Scientist: The target is the bacterial CRISPR-associated endoribonuclease Cas2: MRDLILNKYELMWMMVLFDLPVIEKKERKDATEFRKFLLDNGFSMVQYSIYTKLFSGKDACEKYYKMIHDNLPTKGKVDIITITDRQYGNIISYNAGEKRQKKQPEQFLLF

The starting nanobody, numbered sequentially along its chain, is: QVQLVESGGGPVEAGGSLRLSCAASGRDFNAYIIAWFRQAPGKEREFLSVLYWQDGSTSIADSVKGRFTMSRDPAKITVYLQMNGLKPEDTAVYYCAAGLAEPHPPYTEADIYDDWGQGTQVTVSS

Predicted complex (target, then binder):
Amino acid sequence: MRDLILNKYELMWMMVLFDLPVIEKKERKDATEFRKFLLDNGFSMVQYSIYTKLFSGKDACEKYYKMIHDNLPTKGKVDIITITDRQYGNIISYNAGEKRQKKQPEQFLLF
Amino acid sequence: QVQLVESGGGPVEAGGSLRLSCAASGRDFNAYIIAWFRQAPGKEREFLSVLYWQDGSTSIADSVKGRFTMSRDPAKITVYLQMNGLKPEDTAVYYCAAGLAEPHPPYTEADIYDDWGQGTQVTVSS
Repeated sequence: MRDLILNKYELMWMMVLFDLPVIEKKERKDATEFRKFLLDNGFSMVQYSIYTKLFSGKDACEKYYKMIHDNLPTKGKVDIITITDRQYGNIISYNAGEKRQKKQPEQFLLF
Repeated sequence: QVQLVESGGGPVEAGGSLRLSCAASGRDFNAYIIAWFRQAPGKEREFLSVLYWQDGSTSIADSVKGRFTMSRDPAKITVYLQMNGLKPEDTAVYYCAAGLAEPHPPYTEADIYDDWGQGTQVTVSS
């Protein structure tokens, strides 16, 4: 009884992961269009090639699978992972290289 | 739709300082880079600086290093270009531009920026 009601309203995260070629100018424009398409449809960038959106349940996700399939770029790889909000909250994140990976323009400019 | 509005241009004496502002709206800018360019009459558009909204990091062109700095106010969704030690050669229309972030963008190239402000005139008198 309780499980049936909770399953209808289980929050889901759709995660879109991609690796798109950007060597040619046309490829770069196609990649930009895909990023813009995701943003226009309520996705948020969490990493440069990982976009996520929260859904009210798994039925809401089905419309978006089809929509993304219909708007795929012509080249590259796109993976879609859908997980529960509990699973999303359990993601382990590390920022160990934050200072080392970031160019420090102010520090360089002081020299 | 991204909207960008520059302000703060005008006349200034050589050696003086000026701070340009670019107010941004219409999107969540976390996925964006914002750049300053300038164009003097009869010359090609010149890259000056870029800011990555995700972490606030900046890069600045060698031609203006030590004189110009870029910064932001996240609450106002505004970027700034602080220009010190201005010279007559800095006379130009200054533009801000927005493009989507990617791992290694060719951020000095104007054609990766889809959205541009109207420009603000800076005139440096001798």

Colleague: The structures and binding outcomes here are a computer model's predictions, not measurements.

Scientist: In the binder's CDR3, Leu100 rests against the target's Thr32, Arg35 and Lys36. What does L100V do?

Colleague: It scores above the starting design and becomes the template. Val100 keeps the contacts with Arg35 and Lys36 and trades Thr32 for the target's Leu39, while binder Asp111 loses its salt bridge to target Lys25. A shorter, branched side chain may sit more comfortably against this helix.

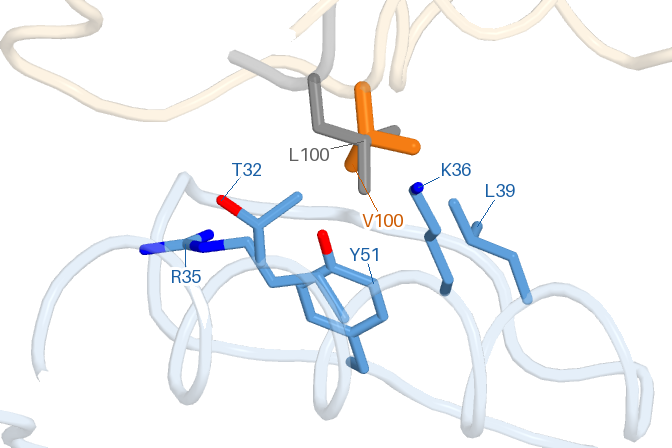
L100V beside target Thr32, Arg35, Lys36, Leu39 and Tyr51, with the old side chain gray, the new one orange and target residues blue. In every panel, a dashed line is a polar contact in that particular model; the text follows the consensus of the predictions, so the two can differ.

Scientist: Next door, Ala101 lies against the target's Met45 and Tyr48. How does A101S fare?

Colleague: Predicted affinity is lower, so alanine stays. Ser101 only grazes those two residues and the target's Arg35 and Tyr51. A hydroxyl is costly to pull out of water, and this largely nonpolar patch probably offers it little in return.

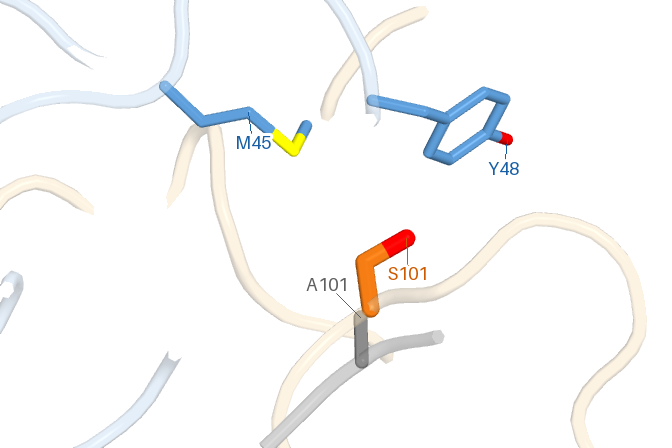
A101S with the target's Met45 and Tyr48.

Scientist: Gln54, in CDR2, also touches target Met45. What about Q54L?

Colleague: That mutant scores level with the template and isn't kept. Leu54 reaches the target's Tyr48 as well as Met45, but binder Asn30 loses its hydrogen bond to the Met45 backbone. The gain and the loss may cancel.

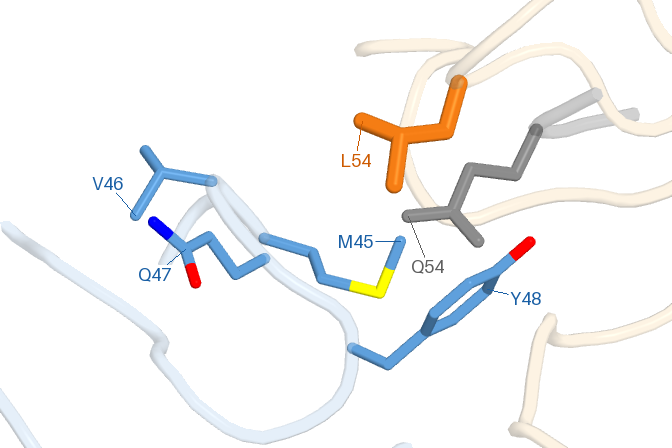
Q54L near target Met45, Val46, Gln47 and Tyr48.

Scientist: Back in CDR3, Val100 sits on the target's Arg35, Lys36 and Leu39. What happens with V100W?

Colleague: It scores far below the template, and valine stays. The mutant can't be placed reliably on the target, so there are no new contacts to describe. With valine ahead of leucine and tryptophan far behind, room against this helix seems limited.

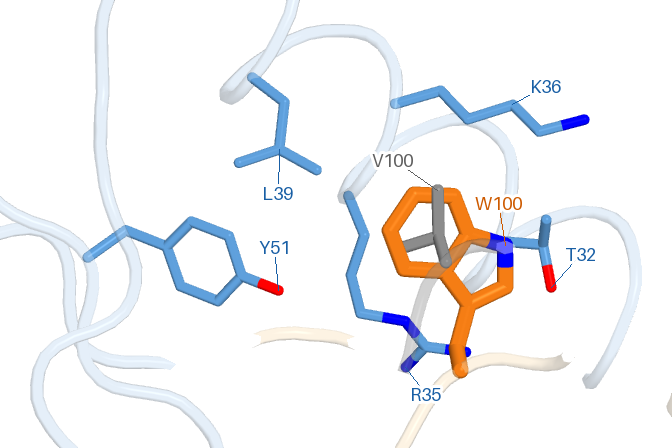
V100W with target Thr32, Arg35, Lys36, Leu39 and Tyr51.

Scientist: Take Ala101 again, against the target's Met45 and Tyr48. How does A101I compare?

Colleague: Predicted affinity is about the same, so the template keeps alanine. Ile101 holds both contacts and makes a backbone hydrogen bond to target Arg35. Elsewhere, binder Glu102 settles against target Arg28 and binder Asp111 regains its salt bridge to target Lys25, but binder Gln54 leaves Met45. The site appears to accept a larger nonpolar group without rewarding it.

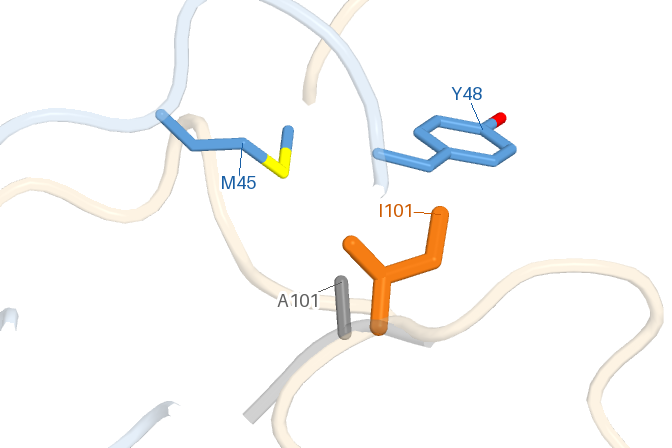
A101I beside target Met45 and Tyr48.

Scientist: In CDR1, Asn30 hydrogen-bonds to the backbone of target Met45. What comes of N30D?

Colleague: The mutant scores below the template and is dropped. Asp30 makes only glancing contact with Met45. Aspartate has nearly the same shape as asparagine, but it is charged and its side chain can't donate a hydrogen bond, so this target strand likely prefers the neutral amide.

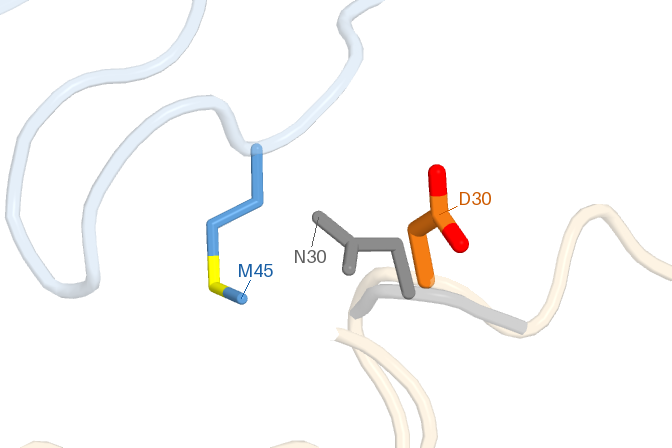
N30D next to the target's Met45.

Scientist: In the template, CDR3's Glu102 just brushes the target's Val22, Arg28, Thr32, Arg35 and Tyr48. What does E102G give?

Colleague: No real difference in predicted affinity, and glutamate is retained. Gly102 has faint contact with Arg35 and Tyr48, and the salt bridge from binder Asp111 to target Lys25 returns. Either the glutamate contributes little in this template, or the restored bridge makes up for it.

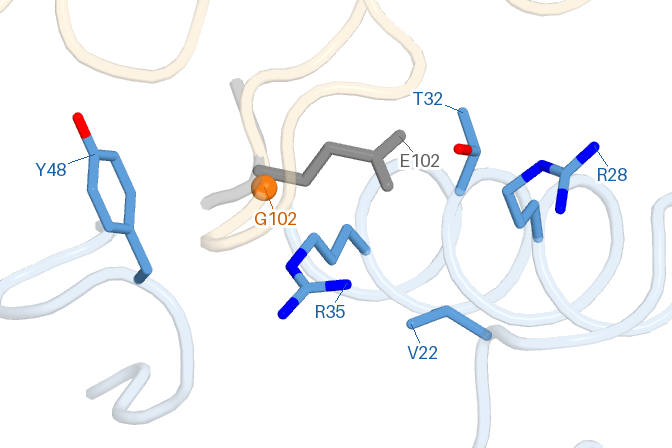
E102G among target Val22, Arg28, Thr32, Arg35 and Tyr48.

Scientist: The binder's Tyr32, in CDR1, leans on target Leu39. How does Y32S do?

Colleague: Predicted affinity is far lower, so tyrosine stays. No dependable binding arrangement emerges. Serine lacks the ring that covers Leu39, and that ring may also help hold the binder's loops in shape.

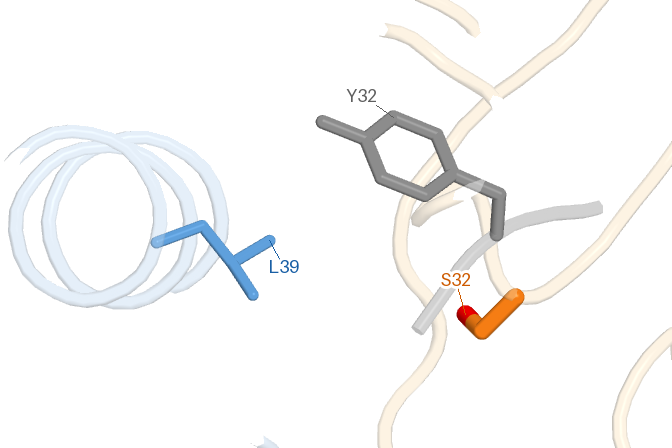
Y32S with the target's Leu39.

Scientist: And Y32W, at that same contact with Leu39?

Colleague: It scores below the template and is set aside. Trp32 only skims Leu39, and the binder shifts on the target. Binder Asp28 gains a hydrogen bond to target Ser44, but binder Arg27 loses its salt bridge to target Asp40, and binder Asn30 its bond to the target's Met45 backbone. Being aromatic is apparently not enough; tyrosine's size and shape seem to matter.

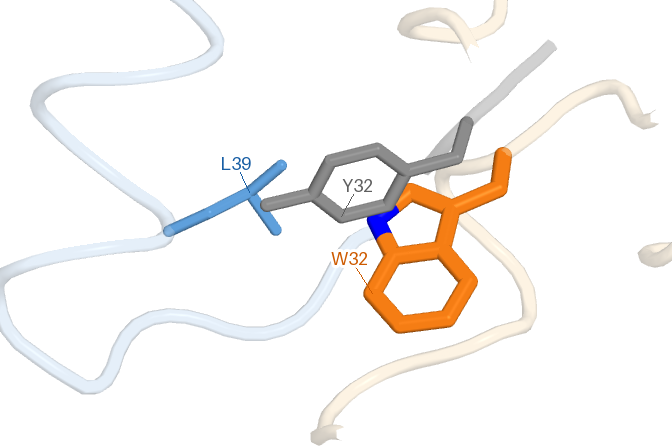
Y32W beside target Leu39.

Scientist: Its neighbor Ala31 nestles against the target's Leu39 and Met45. What is the result of A31L?

Colleague: This one scores far below the template, which keeps alanine. Where the mutant would sit is uncertain. My inference is that a methyl group fills the available space, and leucine would push the surfaces apart.

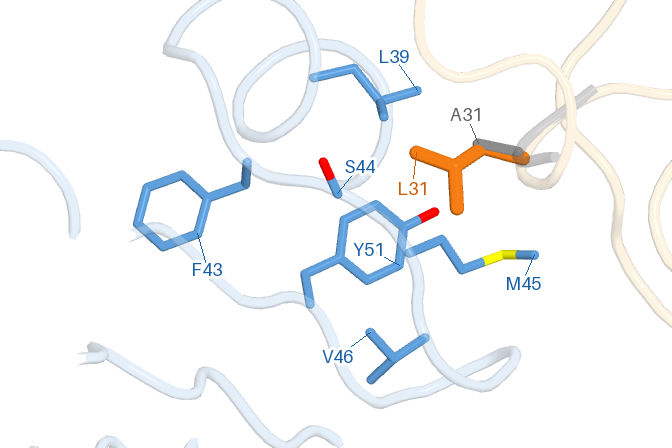
A31L laid onto the template's pose, with target Leu39, Phe43, Ser44, Met45, Val46 and Tyr51.

Scientist: Gly99, in CDR3, has no consistent contact with the target. What about G99H?

Colleague: Predicted affinity is higher, and this mutant is the new template. His99 lightly touches target Thr32, and binder Val100 now rests on that threonine too. The histidine's own contact is modest, so part of the benefit may come from replacing a flexible glycine and steadying the loop against the helix.

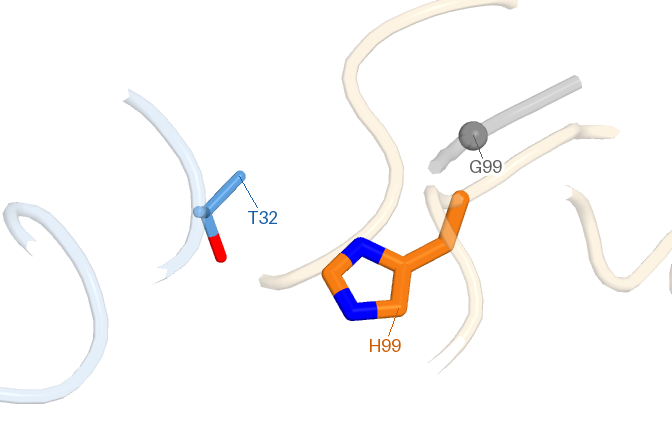
G99H near the target's Thr32.

Scientist: With His99 in place, binder Tyr32 still lies on target Leu39. How does Y32W fare in this background?

Colleague: Far below the template, so tyrosine stays again. This time there is no trustworthy placement to read contacts from. Tryptophan loses in both backgrounds, which supports the idea of a close fit around the tyrosine.

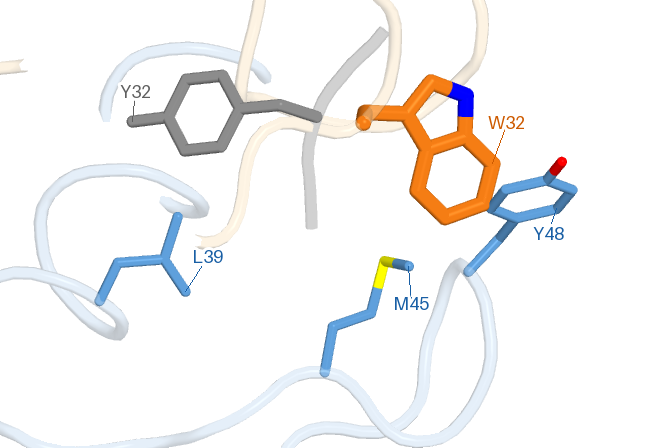
Y32W laid onto the template's pose, with target Leu39, Met45 and Tyr48.

Scientist: Tyr52, in CDR2, makes slight contact with target Tyr48. What does Y52F do?

Colleague: The two score about alike, and the change isn't carried forward. Phe52 brushes Tyr48 just as lightly, suggesting that the binder's hydroxyl here adds little.

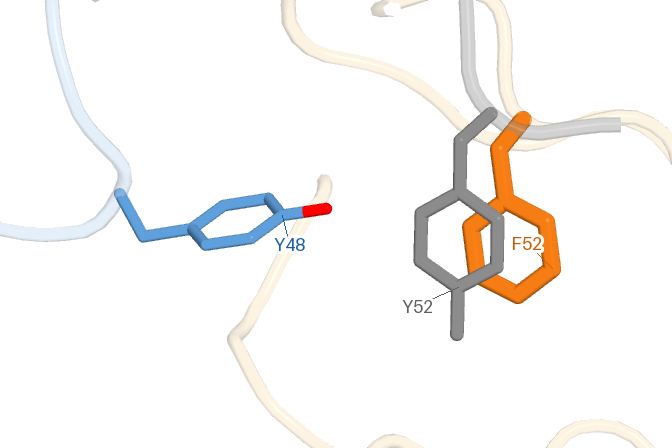
Y52F alongside the target's Tyr48.

Scientist: CDR3's Tyr107 has no lasting contact with the target. And Y107V?

Colleague: Predicted affinity is essentially unchanged, so the template stands. Val107 doesn't engage the target either, which probably explains why the ring can go at no evident cost.

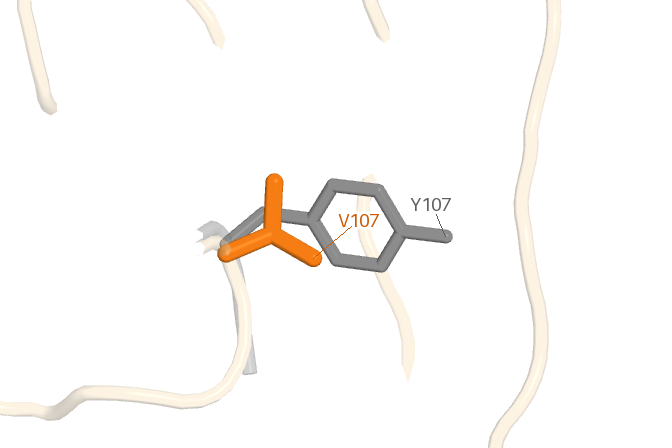
Y107V, with no target residue close enough to be drawn.

Scientist: Ile112, further along CDR3, also lacks a steady partner on the target. How does I112Y come out?

Colleague: It scores above the template and takes its place. Tyr112 lies against target Arg28. Aromatic rings pair well with arginine's flat, positively charged end, and tyrosine's longer reach plausibly allows a contact that isoleucine can't make.

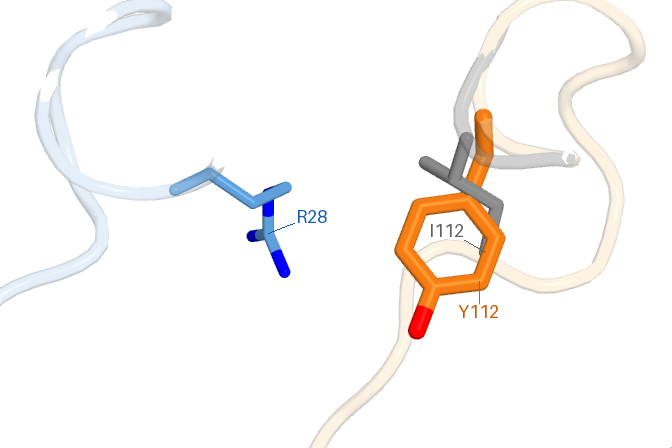
I112Y with target Arg28, the previous binder laid onto the new pose.

Scientist: With Tyr112 now on target Arg28, what happens in Y112S?

Colleague: Predicted affinity is lower, and tyrosine is kept. Ser112 has no stable contact with the target. Serine offers a hydroxyl too, so tyrosine's advantage likely lies in its ring and its reach.

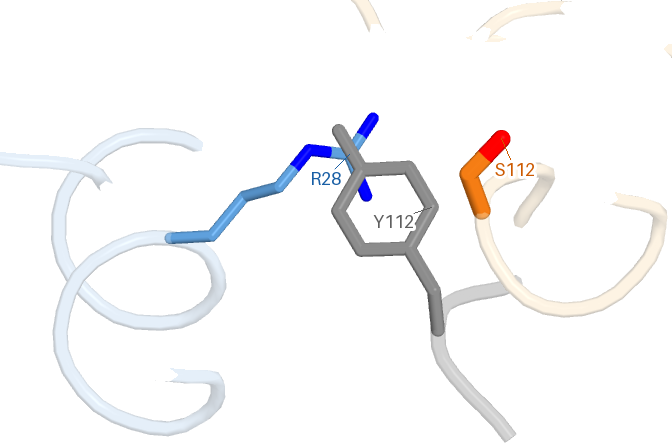
Y112S beside the target's Arg28.

Scientist: Pro106, in the same loop, also presses on Arg28. What about P106S?

Colleague: That mutant scores below the template, so proline stays. Ser106 loses touch with the target, and Arg28 also loses both its contact with binder Tyr112 and the salt bridge it has with binder Glu102 in this template. Proline's rigid ring may hold the loop so that all three residues meet the arginine together.

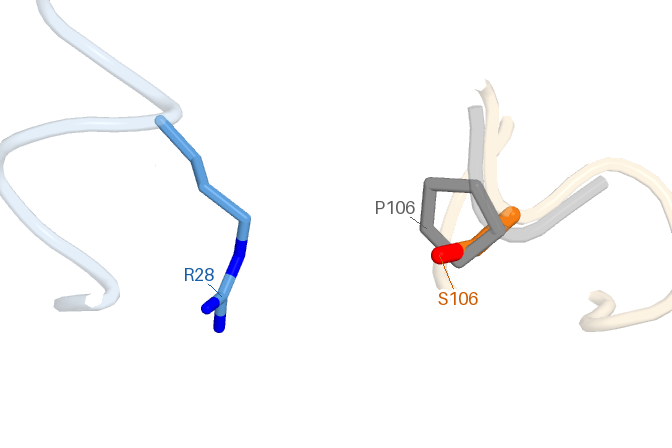
P106S with target Arg28.

Scientist: Binder Ala101 now makes a backbone hydrogen bond to target Arg35, besides touching the target's Met45 and Tyr48. How does A101D do?

Colleague: Its predicted affinity is lower, and alanine remains. Asp101 still contacts Met45 and Tyr48, but the hydrogen bond is gone. With serine also unfavorable and isoleucine tolerated, polarity looks more of a problem here than size.

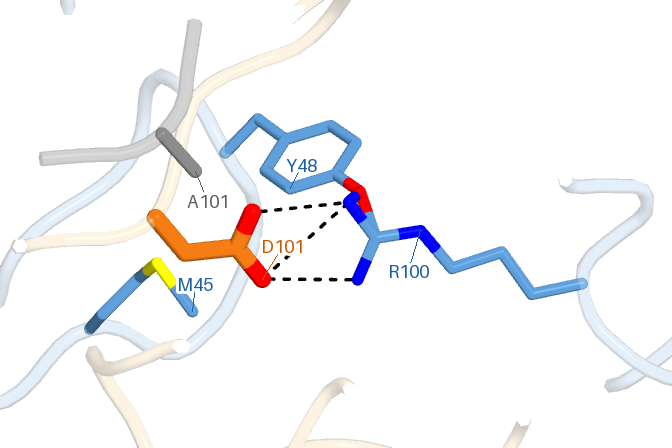
A101D with the target's Met45, Tyr48 and Arg100.

Scientist: Arg27, in CDR1, forms a salt bridge with target Asp40. What does R27A give?

Colleague: It scores on a par with the template, which keeps arginine. Ala27 makes no regular contact with the target, so the bridge seems dispensable. Salt bridges exposed to water often add little, because each charge is already well solvated, and that may apply here.

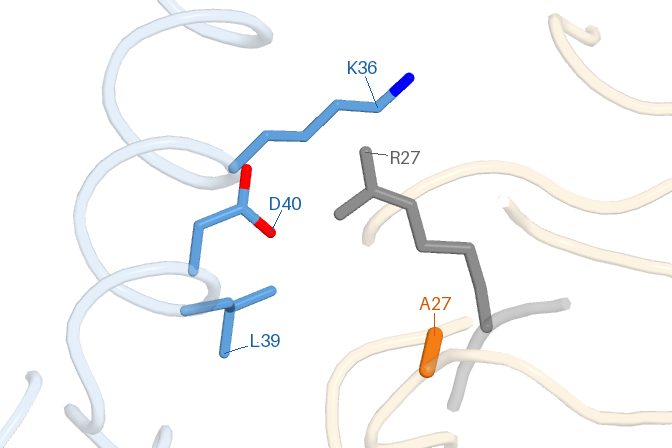
R27A near target Lys36, Leu39 and Asp40.

Scientist: Which design is best overall?

Colleague: The one carrying G99H/L100V/I112Y. It scores far above the starting nanobody, and its interface is predicted with confidence. Its sequence is: QVQLVESGGGPVEAGGSLRLSCAASGRDFNAYIIAWFRQAPGKEREFLSVLYWQDGSTSIADSVKGRFTMSRDPAKITVYLQMNGLKPEDTAVYYCAAHVAEPHPPYTEADYYDDWGQGTQVTVSS

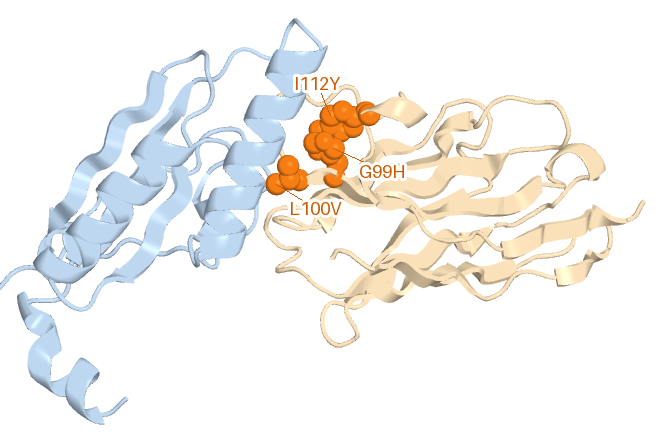
The whole final complex, with the target pale blue, the binder pale orange and the G99H/L100V/I112Y side chains as orange spheres.

Scientist: So what does this target want from a binder?

Colleague: The predictions favor an interface carried by CDR1 and CDR3. Around the target's Leu39, Met45 and Tyr48, they favor a small Ala31, a tyrosine at binder position 32 and a nonpolar residue at 101, with the binder's Asn30 amide bonding to the Met45 backbone. Against the target helix bearing Thr32 and Arg35, they prefer a compact Val100, with histidine over glycine at 99. At target Arg28, they favor the binder's aromatic Tyr112 and rigid Pro106.

They argue against bulky side chains at binder positions 31 and 100, serine or aspartate at 101, aspartate at 30, serine or tryptophan at 32, and giving up the rings at 106 and 112. Binder positions 27, 52, 54, 102 and 107 each tolerate the one change tried, though the result at 102 comes from a template without its salt bridge to Arg28. On the whole, predicted affinity seems to depend most on snug packing and well-held loops.